# Shaping a minibinder against SufE

The target is the bacterial cysteine desulfuration protein SufE: MTQVSTPQENAEELIEAFEMFDDWEDRYRFLIDAAKSLPPLPAAAKVEENRVHGCQSNVWMIAETKLESGETRIEFLADSDSVFTRGMVALVHRLYSNQTPRDILNFDIEGFLQQLELDQHLSMGRRNGLDGMVKRVKTIALQSQ

The starting design is a 63-residue minibinder: GMEELEEELKKLLPQLKAKARREINAEKTMAAVKARRALMRAIKAGDSKELADWIKVFKELLQ

Backbone model:
């Protein structure tokens, strides 16, 4: 049984992937392309109760818990009706999905975002949307302990 | 052995970066990052067999 990576390991891989590009346009394109591999969110889940607030576009997120080798892990499913925002969903999903609540809550998200320099390249509204997604992930992790 | 494999890796890494910039493909880029990380671990461990195996993976990603 292969051990699932941690958020820290996922973050390190994402930072290395960003370093393959010198251009922020290409880094956004990388994230948008990554969204093509997102597991689909069922259409039935695209309802107000699953909406992530603080986002300029529509974002929906649900979570499923599962027990693997005596540990609870959380799988997130999410989608957006905005191409750019789907790239942010892909970032959050690659970082946090299939992780334990403890690892989600212990990960230094602000340090990671600073390393990617996303604060320098996101509008305030887009940054607020990303913060909303992270807050929703952490709320689910707290409730799943 | 090890020296030859490390030199081969040095030649392959710039080619991968150039390919990633030409072909924005997240799945291939992430696979390449994972392969590079595995190669660096093999170098640190002095594991020439593991290094050779991962160099094959790296070459496939360049295709």
């Amino acid at each position: 049984m292969t051990q699932v990576s941690t958020p820290q390991e996922n973050a390190e891989e994402l930072i290395e992937a960003f370093e393959m590009f010198d251009d922020w346009e290409d880094r956004y394109r990388f994230l948008i392309d990554a969204a093509k591999s997102l597991p689909p969110l069922p259409a039935a889940a695209k309802v107000e109760e699953n909406r992530v607030h603080g986002c300029q576009s529509n974002v929906w997120m649900i979570a499923e818990t599962k027990l693997e080798s005596g540990e609870t892990r959380i799988e997130f499913l999410a989608d957006s009706d905005s191409v750019f925002t789907r790239g942010m969903v892909a970032l959050v999903h690659r970082l946090y999905s299939n992780q334990t609540p403890r690892d989600i809550l212990n990960f230094d998200i602000e340090g990671f975002l600073q390393q990617l320099e996303l604060d320098q390249h996101l509008s305030m509204g887009r940054r607020n949307g990303l913060d909303g997604m992270v807050k929703r992930v952490k709320t689910i992790a707290l409730q799943s302990q | 052995g090890m020296e030859e494999l490390e030199e081969e890796l040095k030649k392959l890494l710039p080619q991968l970066k150039a390919k990633a910039r030409r072909e924005i493909n997240a799945e291939k880029t992430m696979a390449a990052v994972k392969a590079r990380r595995a190669l660096m671990r093999a170098i640190k461990a002095g594991d020439s067999k593991e290094l050779a195996d991962w160099i094959k993976v790296f070459k496939e990603l360049l295709q």

The site on SufE is mostly helical. Target residues L14, A17, M20, F21 and F30 form a nonpolar patch, bordered by the acidic E12, E13, E16, D22 and D33 and the basic R94. The binder meets this surface with helix 1, helix 2 and the loop between them.

All structures and binding effects described here are computed, not measured. Each design is compared with the baseline, the best design so far, which at first is the starting sequence.

## 1. K17Y and V33N

The takeaway for K17Y with V33N is that predicted binding deteriorates. On binder helix 1, tyrosine rests against target M20 as lysine does. On helix 2, V33 touches target E13, E16 and A17, but asparagine reaches only E16, and the binder's M30 and K34 also lose some packing. A polar amide may suit this snug position poorly, though neither swap is tested alone. Both are dropped.

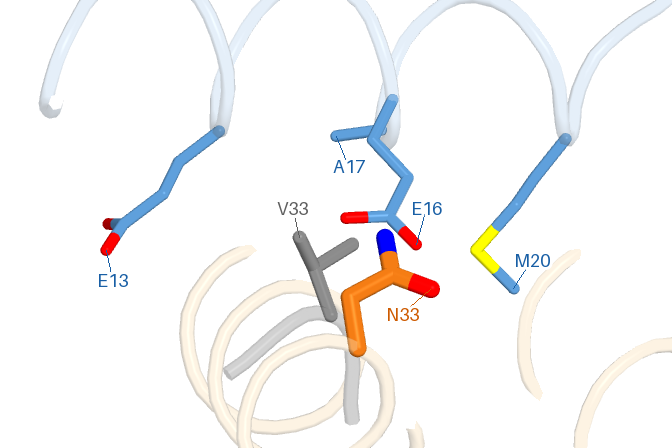
V33N beside target E13, E16, A17 and M20, with the old side chain gray, the new one orange and target residues blue. Only one of the repeated predictions is pictured each time, with dashes for its possible hydrogen bonds; the text goes by what most predictions agree on, which may be fewer bonds.

## 2. M30R

When introduced into this binder, M30R is predicted to impair binding severely. Methionine on helix 2 lies against target E13, L14 and F30, whereas the arginine variant cannot be placed reliably. A positive charge is probably unwelcome on nonpolar surface so near target R94. Methionine stays.

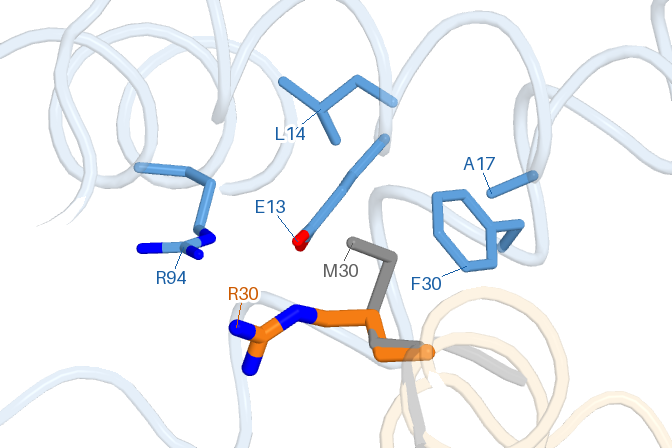
M30R with target E13, L14, A17, F30 and R94.

## 3. T29V

For T29V, the predicted outcome is essentially no change in affinity. Threonine on helix 2 contacts target A17 and F30. Valine, similar in shape but with a methyl replacing the hydroxyl, also reaches target F21. The added contact brings no clear benefit, and the baseline stands.

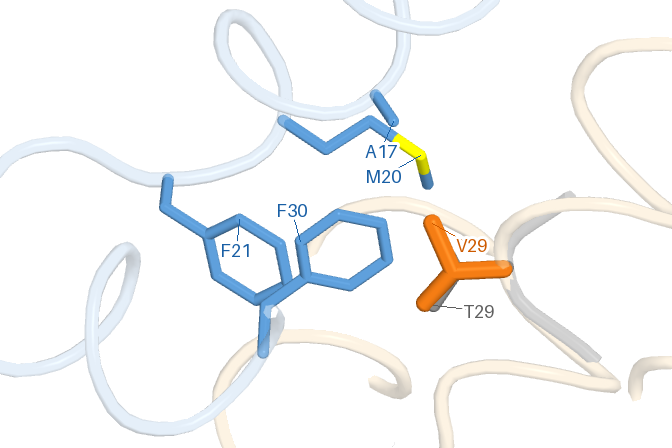
T29V among target A17, M20, F21 and F30.

## 4. A20V

Relative to the baseline, A20V is expected to be neutral for binding. Both side chains sit against target M20 and F21 from helix 1, and binder R21 gains packing with M20. Alanine seems to cover this spot adequately and is retained.

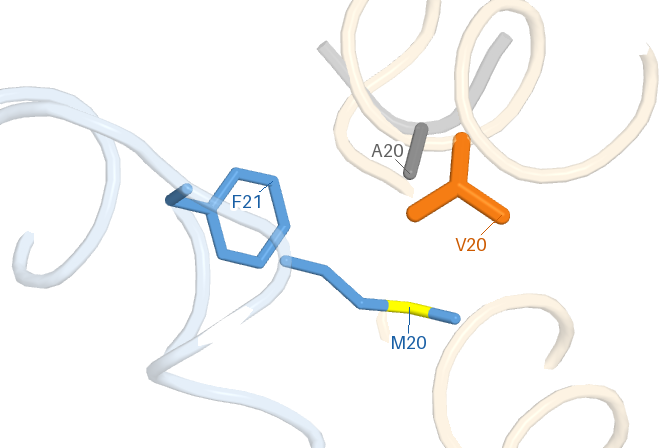
A20V next to target M20 and F21.

## 5. V33W and R37H

With V33W and R37H, modelled binding deteriorates sharply. In the baseline, binder V33 fits against target E13, E16 and A17, while R37, a turn along helix 2, forms salt bridges with target E12 and E16. The variant yields no dependable arrangement. Tryptophan may be too bulky, and the shorter, mostly neutral histidine may forfeit the charge pairing. Neither is kept.

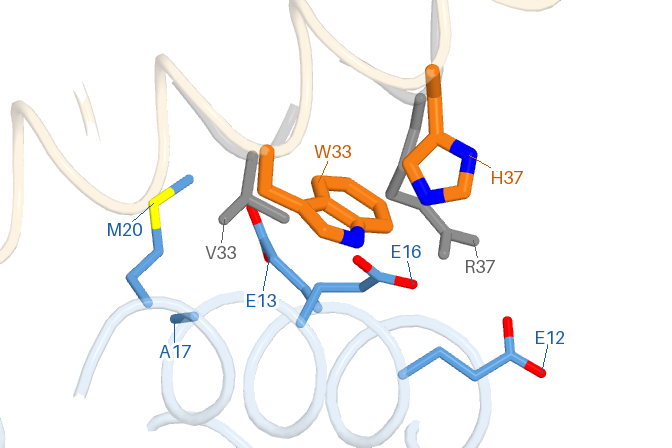
V33W and R37H with target E12, E13, E16, A17 and M20.

## 6. K34R

Introducing K34R has no appreciable effect on predicted binding. At this helix 2 position, lysine and arginine both lean on target E13 and form a salt bridge with it. Arginine also approaches the like charge of target R94, without an evident net cost. Lysine remains.

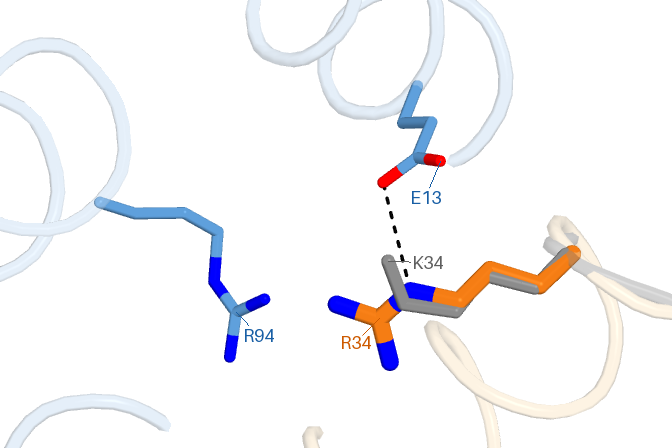
K34R near target E13 and R94.

## 7. K17S and K34R

For K17S with K34R, computed affinity is about unchanged. Serine on helix 1 gives up most of lysine's contact with target M20, while binder R21 gains contact with target F21. Binder R34 again pairs with target E13 near R94. The long side chain at binder position 17 appears dispensable, but neither swap is adopted.

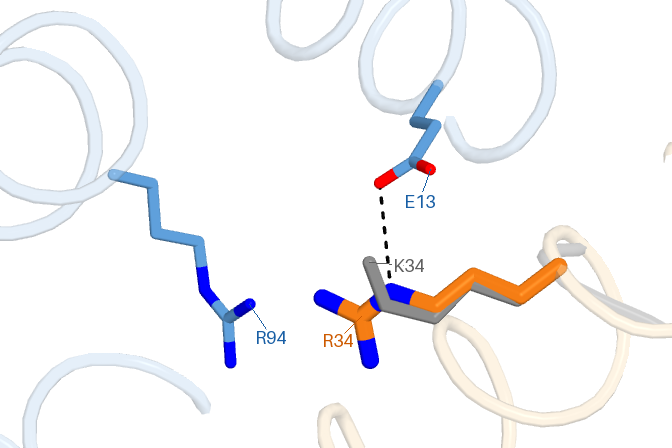
The K34R swap of this pair, with target E13 and R94.

## 8. L16T

L16T is predicted to be neutral relative to the baseline. Leucine on helix 1 only grazes target M20, as does threonine, so there is apparently little to lose at this edge of the interface. Leucine stays.

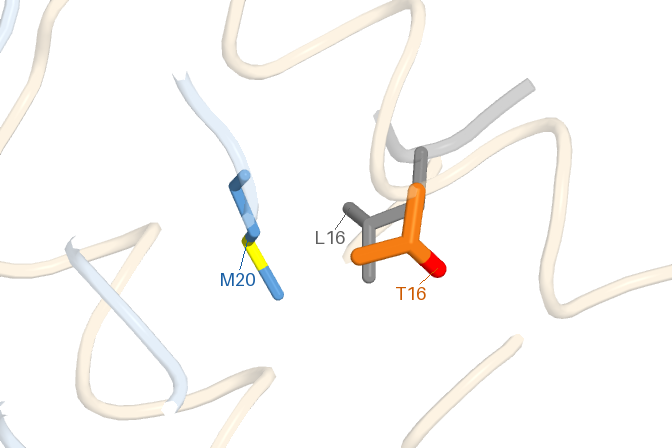
L16T beside target M20.

## 9. A20G and E27D

The takeaway for A20G with E27D is that computed binding deteriorates. Glycine loses alanine's packing against target M20 and scarcely reaches F21. On helix 2, E27 only brushes target D33, whereas aspartate gains a hydrogen bond to target S37 and a salt bridge with R94. Lost packing and glycine's tendency to loosen helices may outweigh those gains, although the effects are not separated. Both swaps are dropped.

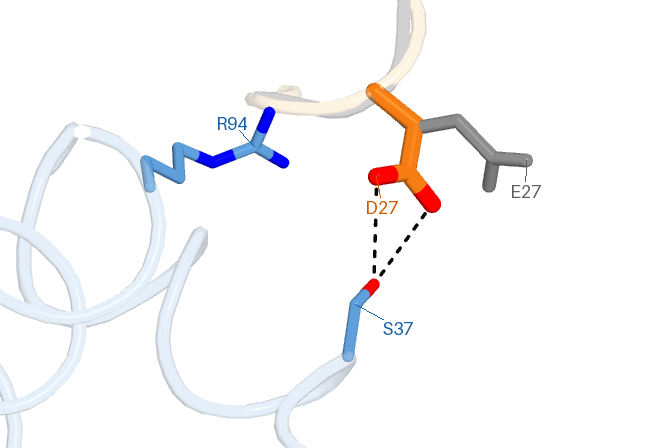
E27D with target S37 and R94.

## 10. L16F and T29H

Introduced together, L16F and T29H leave predicted binding much as it is. Phenylalanine settles against target M20, which leucine hardly reaches. Histidine keeps threonine's contacts with target A17 and F30, adds M20 and F21, and hydrogen-bonds to the A17 backbone. The contacts do not explain why no gain follows, and the baseline stands.

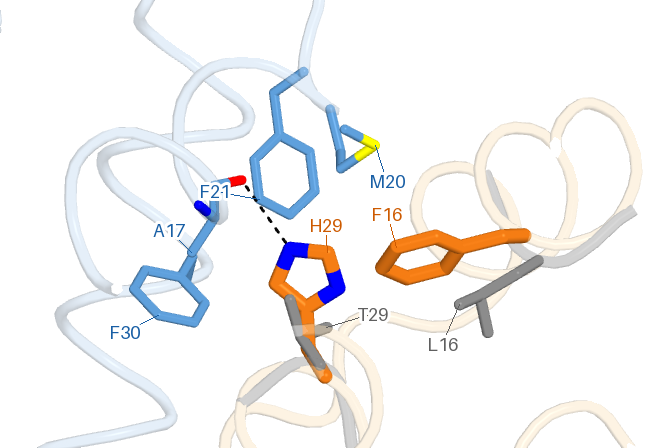
T29H and L16F among target A17, M20, F21 and F30.

## 11. T29Y and K34Y

For T29Y with K34Y, the prediction is a large loss of affinity. Binder T29 normally sits against target A17 and F30, and binder K34 pairs with target E13. With the tyrosines, the complex is too uncertain to describe. Crowding at position 29, loss of charge at 34, or both could be responsible. Neither swap survives.

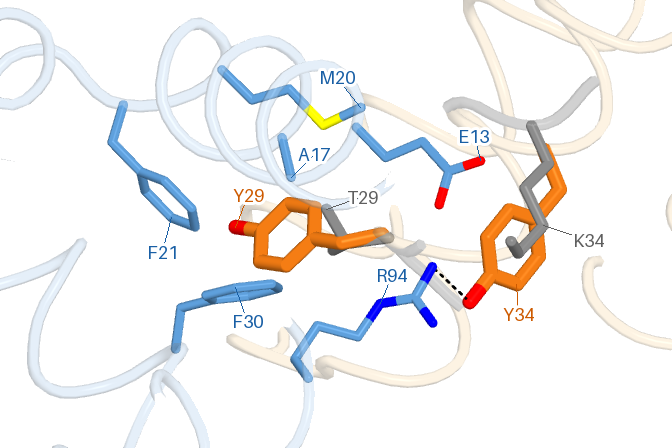
T29Y and K34Y with target E13, A17, M20, F21, F30 and R94.

## 12. R36E

Relative to the baseline, R36E is expected to benefit binding. Arginine on helix 2 forms a salt bridge with target E16, while glutamate makes no lasting target contact. Elsewhere, binder T29 gains target M20 and binder M30 loses target L14. The helix may settle differently, but the contacts give no clear explanation. This design becomes the baseline.

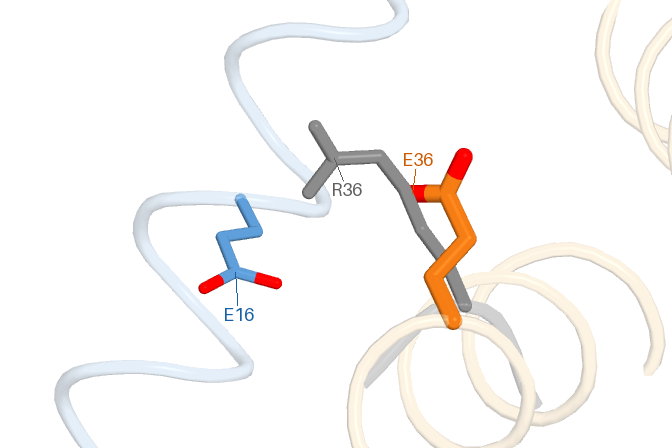
R36E opposite target E16.

## 13. R37F and D53F

With R37F and D53F, predicted binding deteriorates greatly. Binder F37 lies against target E12, E13 and E16 but cannot reproduce arginine's salt bridges. On helix 3, D53F loses a contact with target M1. An uncharged ring among carboxylates is a plausible cause, though that swap is not isolated. Both are discarded.

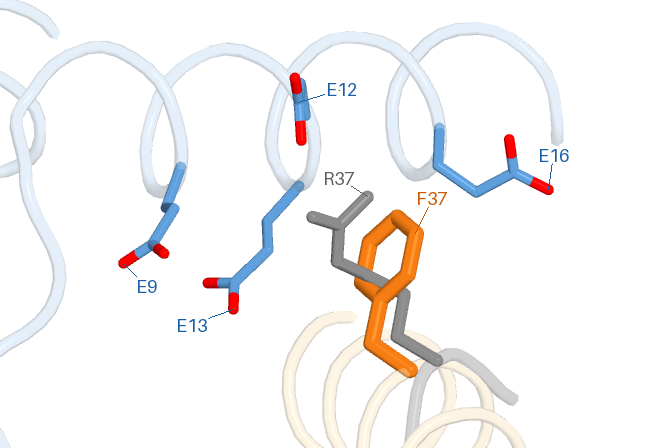
R37F with target E9, E12, E13 and E16.

## 14. T29V and M30Y

When introduced together, T29V and M30Y improve modelled binding. Valine keeps the contacts threonine now makes with target A17, M20, F21 and F30. Where methionine touches target E13 and F30, tyrosine spans L14, F30 and R94. Binder R21 also gains target F21. The pair may fit the nonpolar patch more closely, and both swaps join R36E in the baseline.

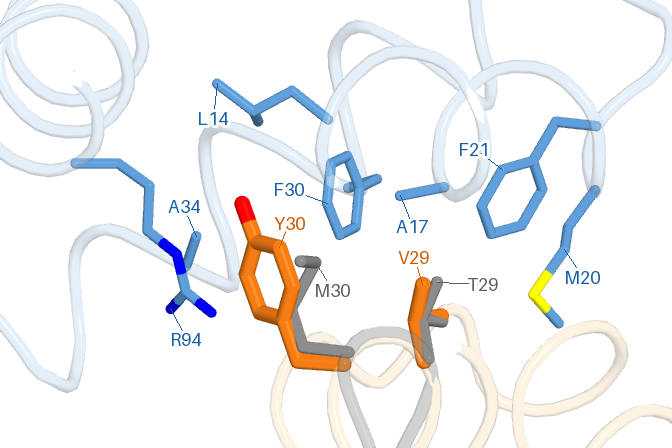
T29V and M30Y among target L14, A17, M20, F21, F30, A34 and R94.

## 15. E36R and F58I

For E36R with F58I, the predicted outcome is a gain of affinity. Unlike glutamate, the restored arginine rests against target E16 and forms a salt bridge with it. Position 58, on helix 3, has no persistent target contact before or after, so any effect there is presumably indirect. Because removing R36 is favored in design 12, its salt bridge cannot simply take the credit. Both swaps are carried forward.

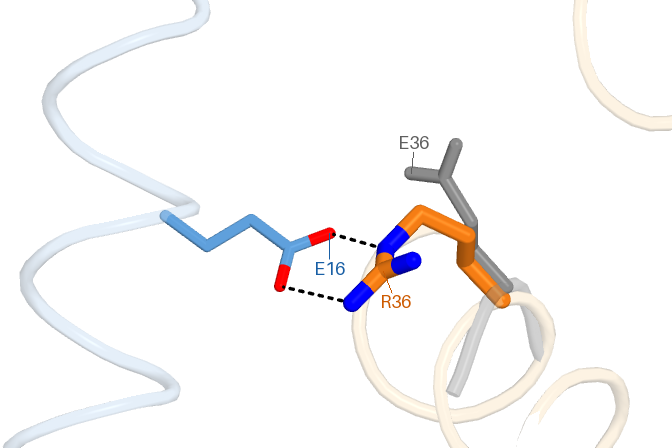
E36R opposite target E16.

## 16. Y30R

Y30R is expected to be strongly detrimental to binding. Arginine loses tyrosine's packing against target L14 and F30 and lies against the positively charged R94. Binder R37 also loses a salt bridge with target E13. Lost nonpolar contact and charge repulsion would account for both this result and design 2. Tyrosine stays.

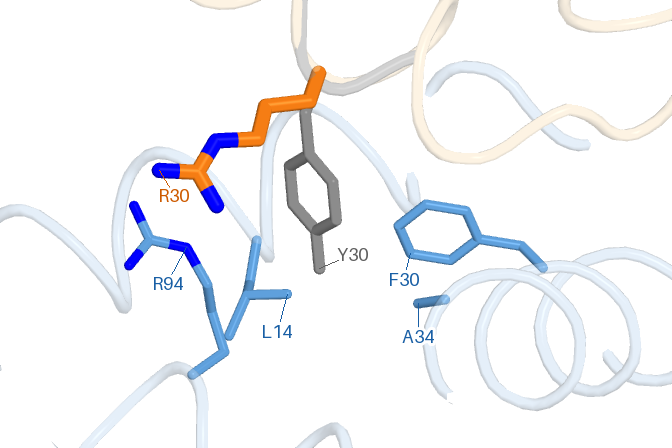
Y30R with target L14, F30, A34 and R94.

## 17. R21Q and Y30M

The takeaway for R21Q with Y30M is that predicted binding holds steady. On helix 1, glutamine preserves arginine's packing and hydrogen bond to the backbone of target M20, and adds contact with F21. Methionine keeps target F30 but trades L14 and R94 for E13, while binder R37 loses its bridge to E13. Both swaps seem tolerable, although one could offset the other. The baseline is unchanged.

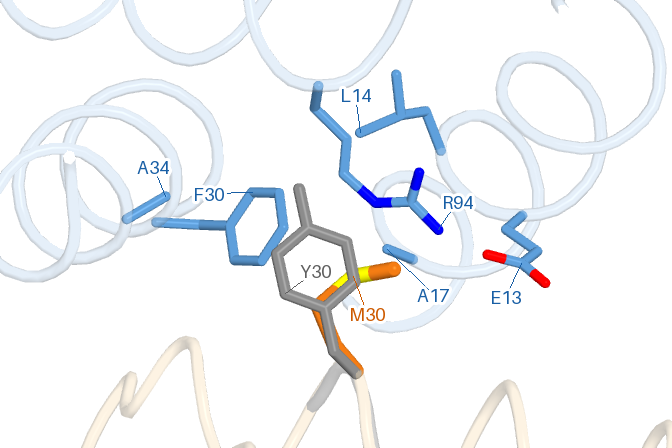
Y30M with target E13, L14, A17, F30, A34 and R94.

## 18. R21E and R41K

Introducing R21E and R41K is predicted to impair binding severely. Glutamate loses arginine's hydrogen bond and packing with target M20 and sits near the acidic D22. Binder K17 shifts to target D22 and the E19 and M20 backbones, and binder K17, V29 and K34 all lose packing. On helix 2, R41K gives up only a glancing contact with target Q3, so repulsion at position 21 is the likelier, though unproven, cause. Neither swap is kept.

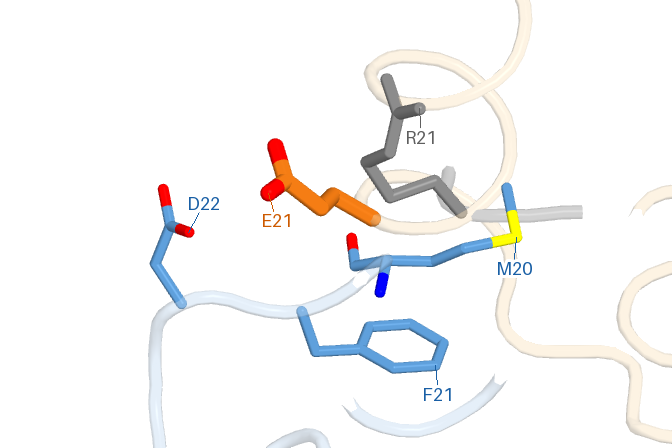
R21E beside target M20, F21 and D22.

## What SufE asks of a binder

The best of the series is design 15: GMEELEEELKKLLPQLKAKARREINAEKVYAAVKARRALMRAIKAGDSKELADWIKVIKELLQ

It differs from the start by T29V, M30Y and F58I. Its interface is modelled with confidence, and it is predicted to bind far better than the starting design.

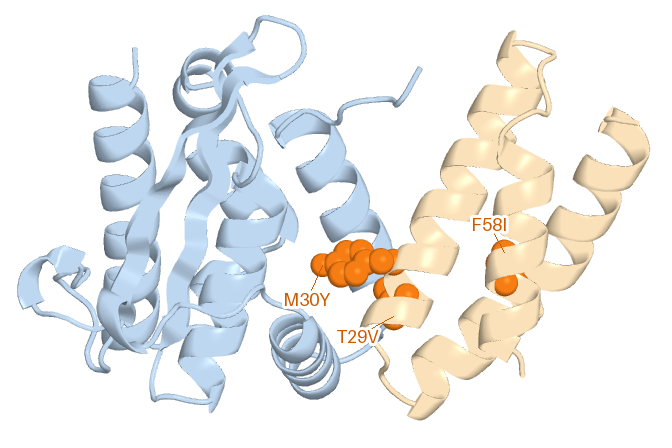
The whole final complex, with the target pale blue, the binder pale orange and side chains that differ from the start as orange spheres.

The predictions favor a nonpolar center on binder helix 2, with valine at 29, tyrosine or methionine at 30 and a compact valine at 33 covering the target's patch from L14 to F30. Binder I24 and A26, never varied here, extend that packing, and the A26 backbone hydrogen-bonds to target D33.

Around this center, the favored designs place positive side chains at binder positions 34 and 37, facing the target's glutamates, and a hydrogen-bond donor such as arginine or glutamine at 21, facing the target M20 backbone. Alanine or valine serves at binder position 20. Positions 16 and 17 appear permissive, and the preferred charge at 36 is unsettled.

The clearest thing to avoid is arginine at binder position 30. Paired swaps also argue, less directly, against glutamate at 21, glycine at 20, asparagine or tryptophan at 33, tyrosines at 29 and 34 together, and loss of the positive charge at 37. Added contacts alone do not ensure a gain: the predictions favor side chains whose size and charge match the surface beneath them.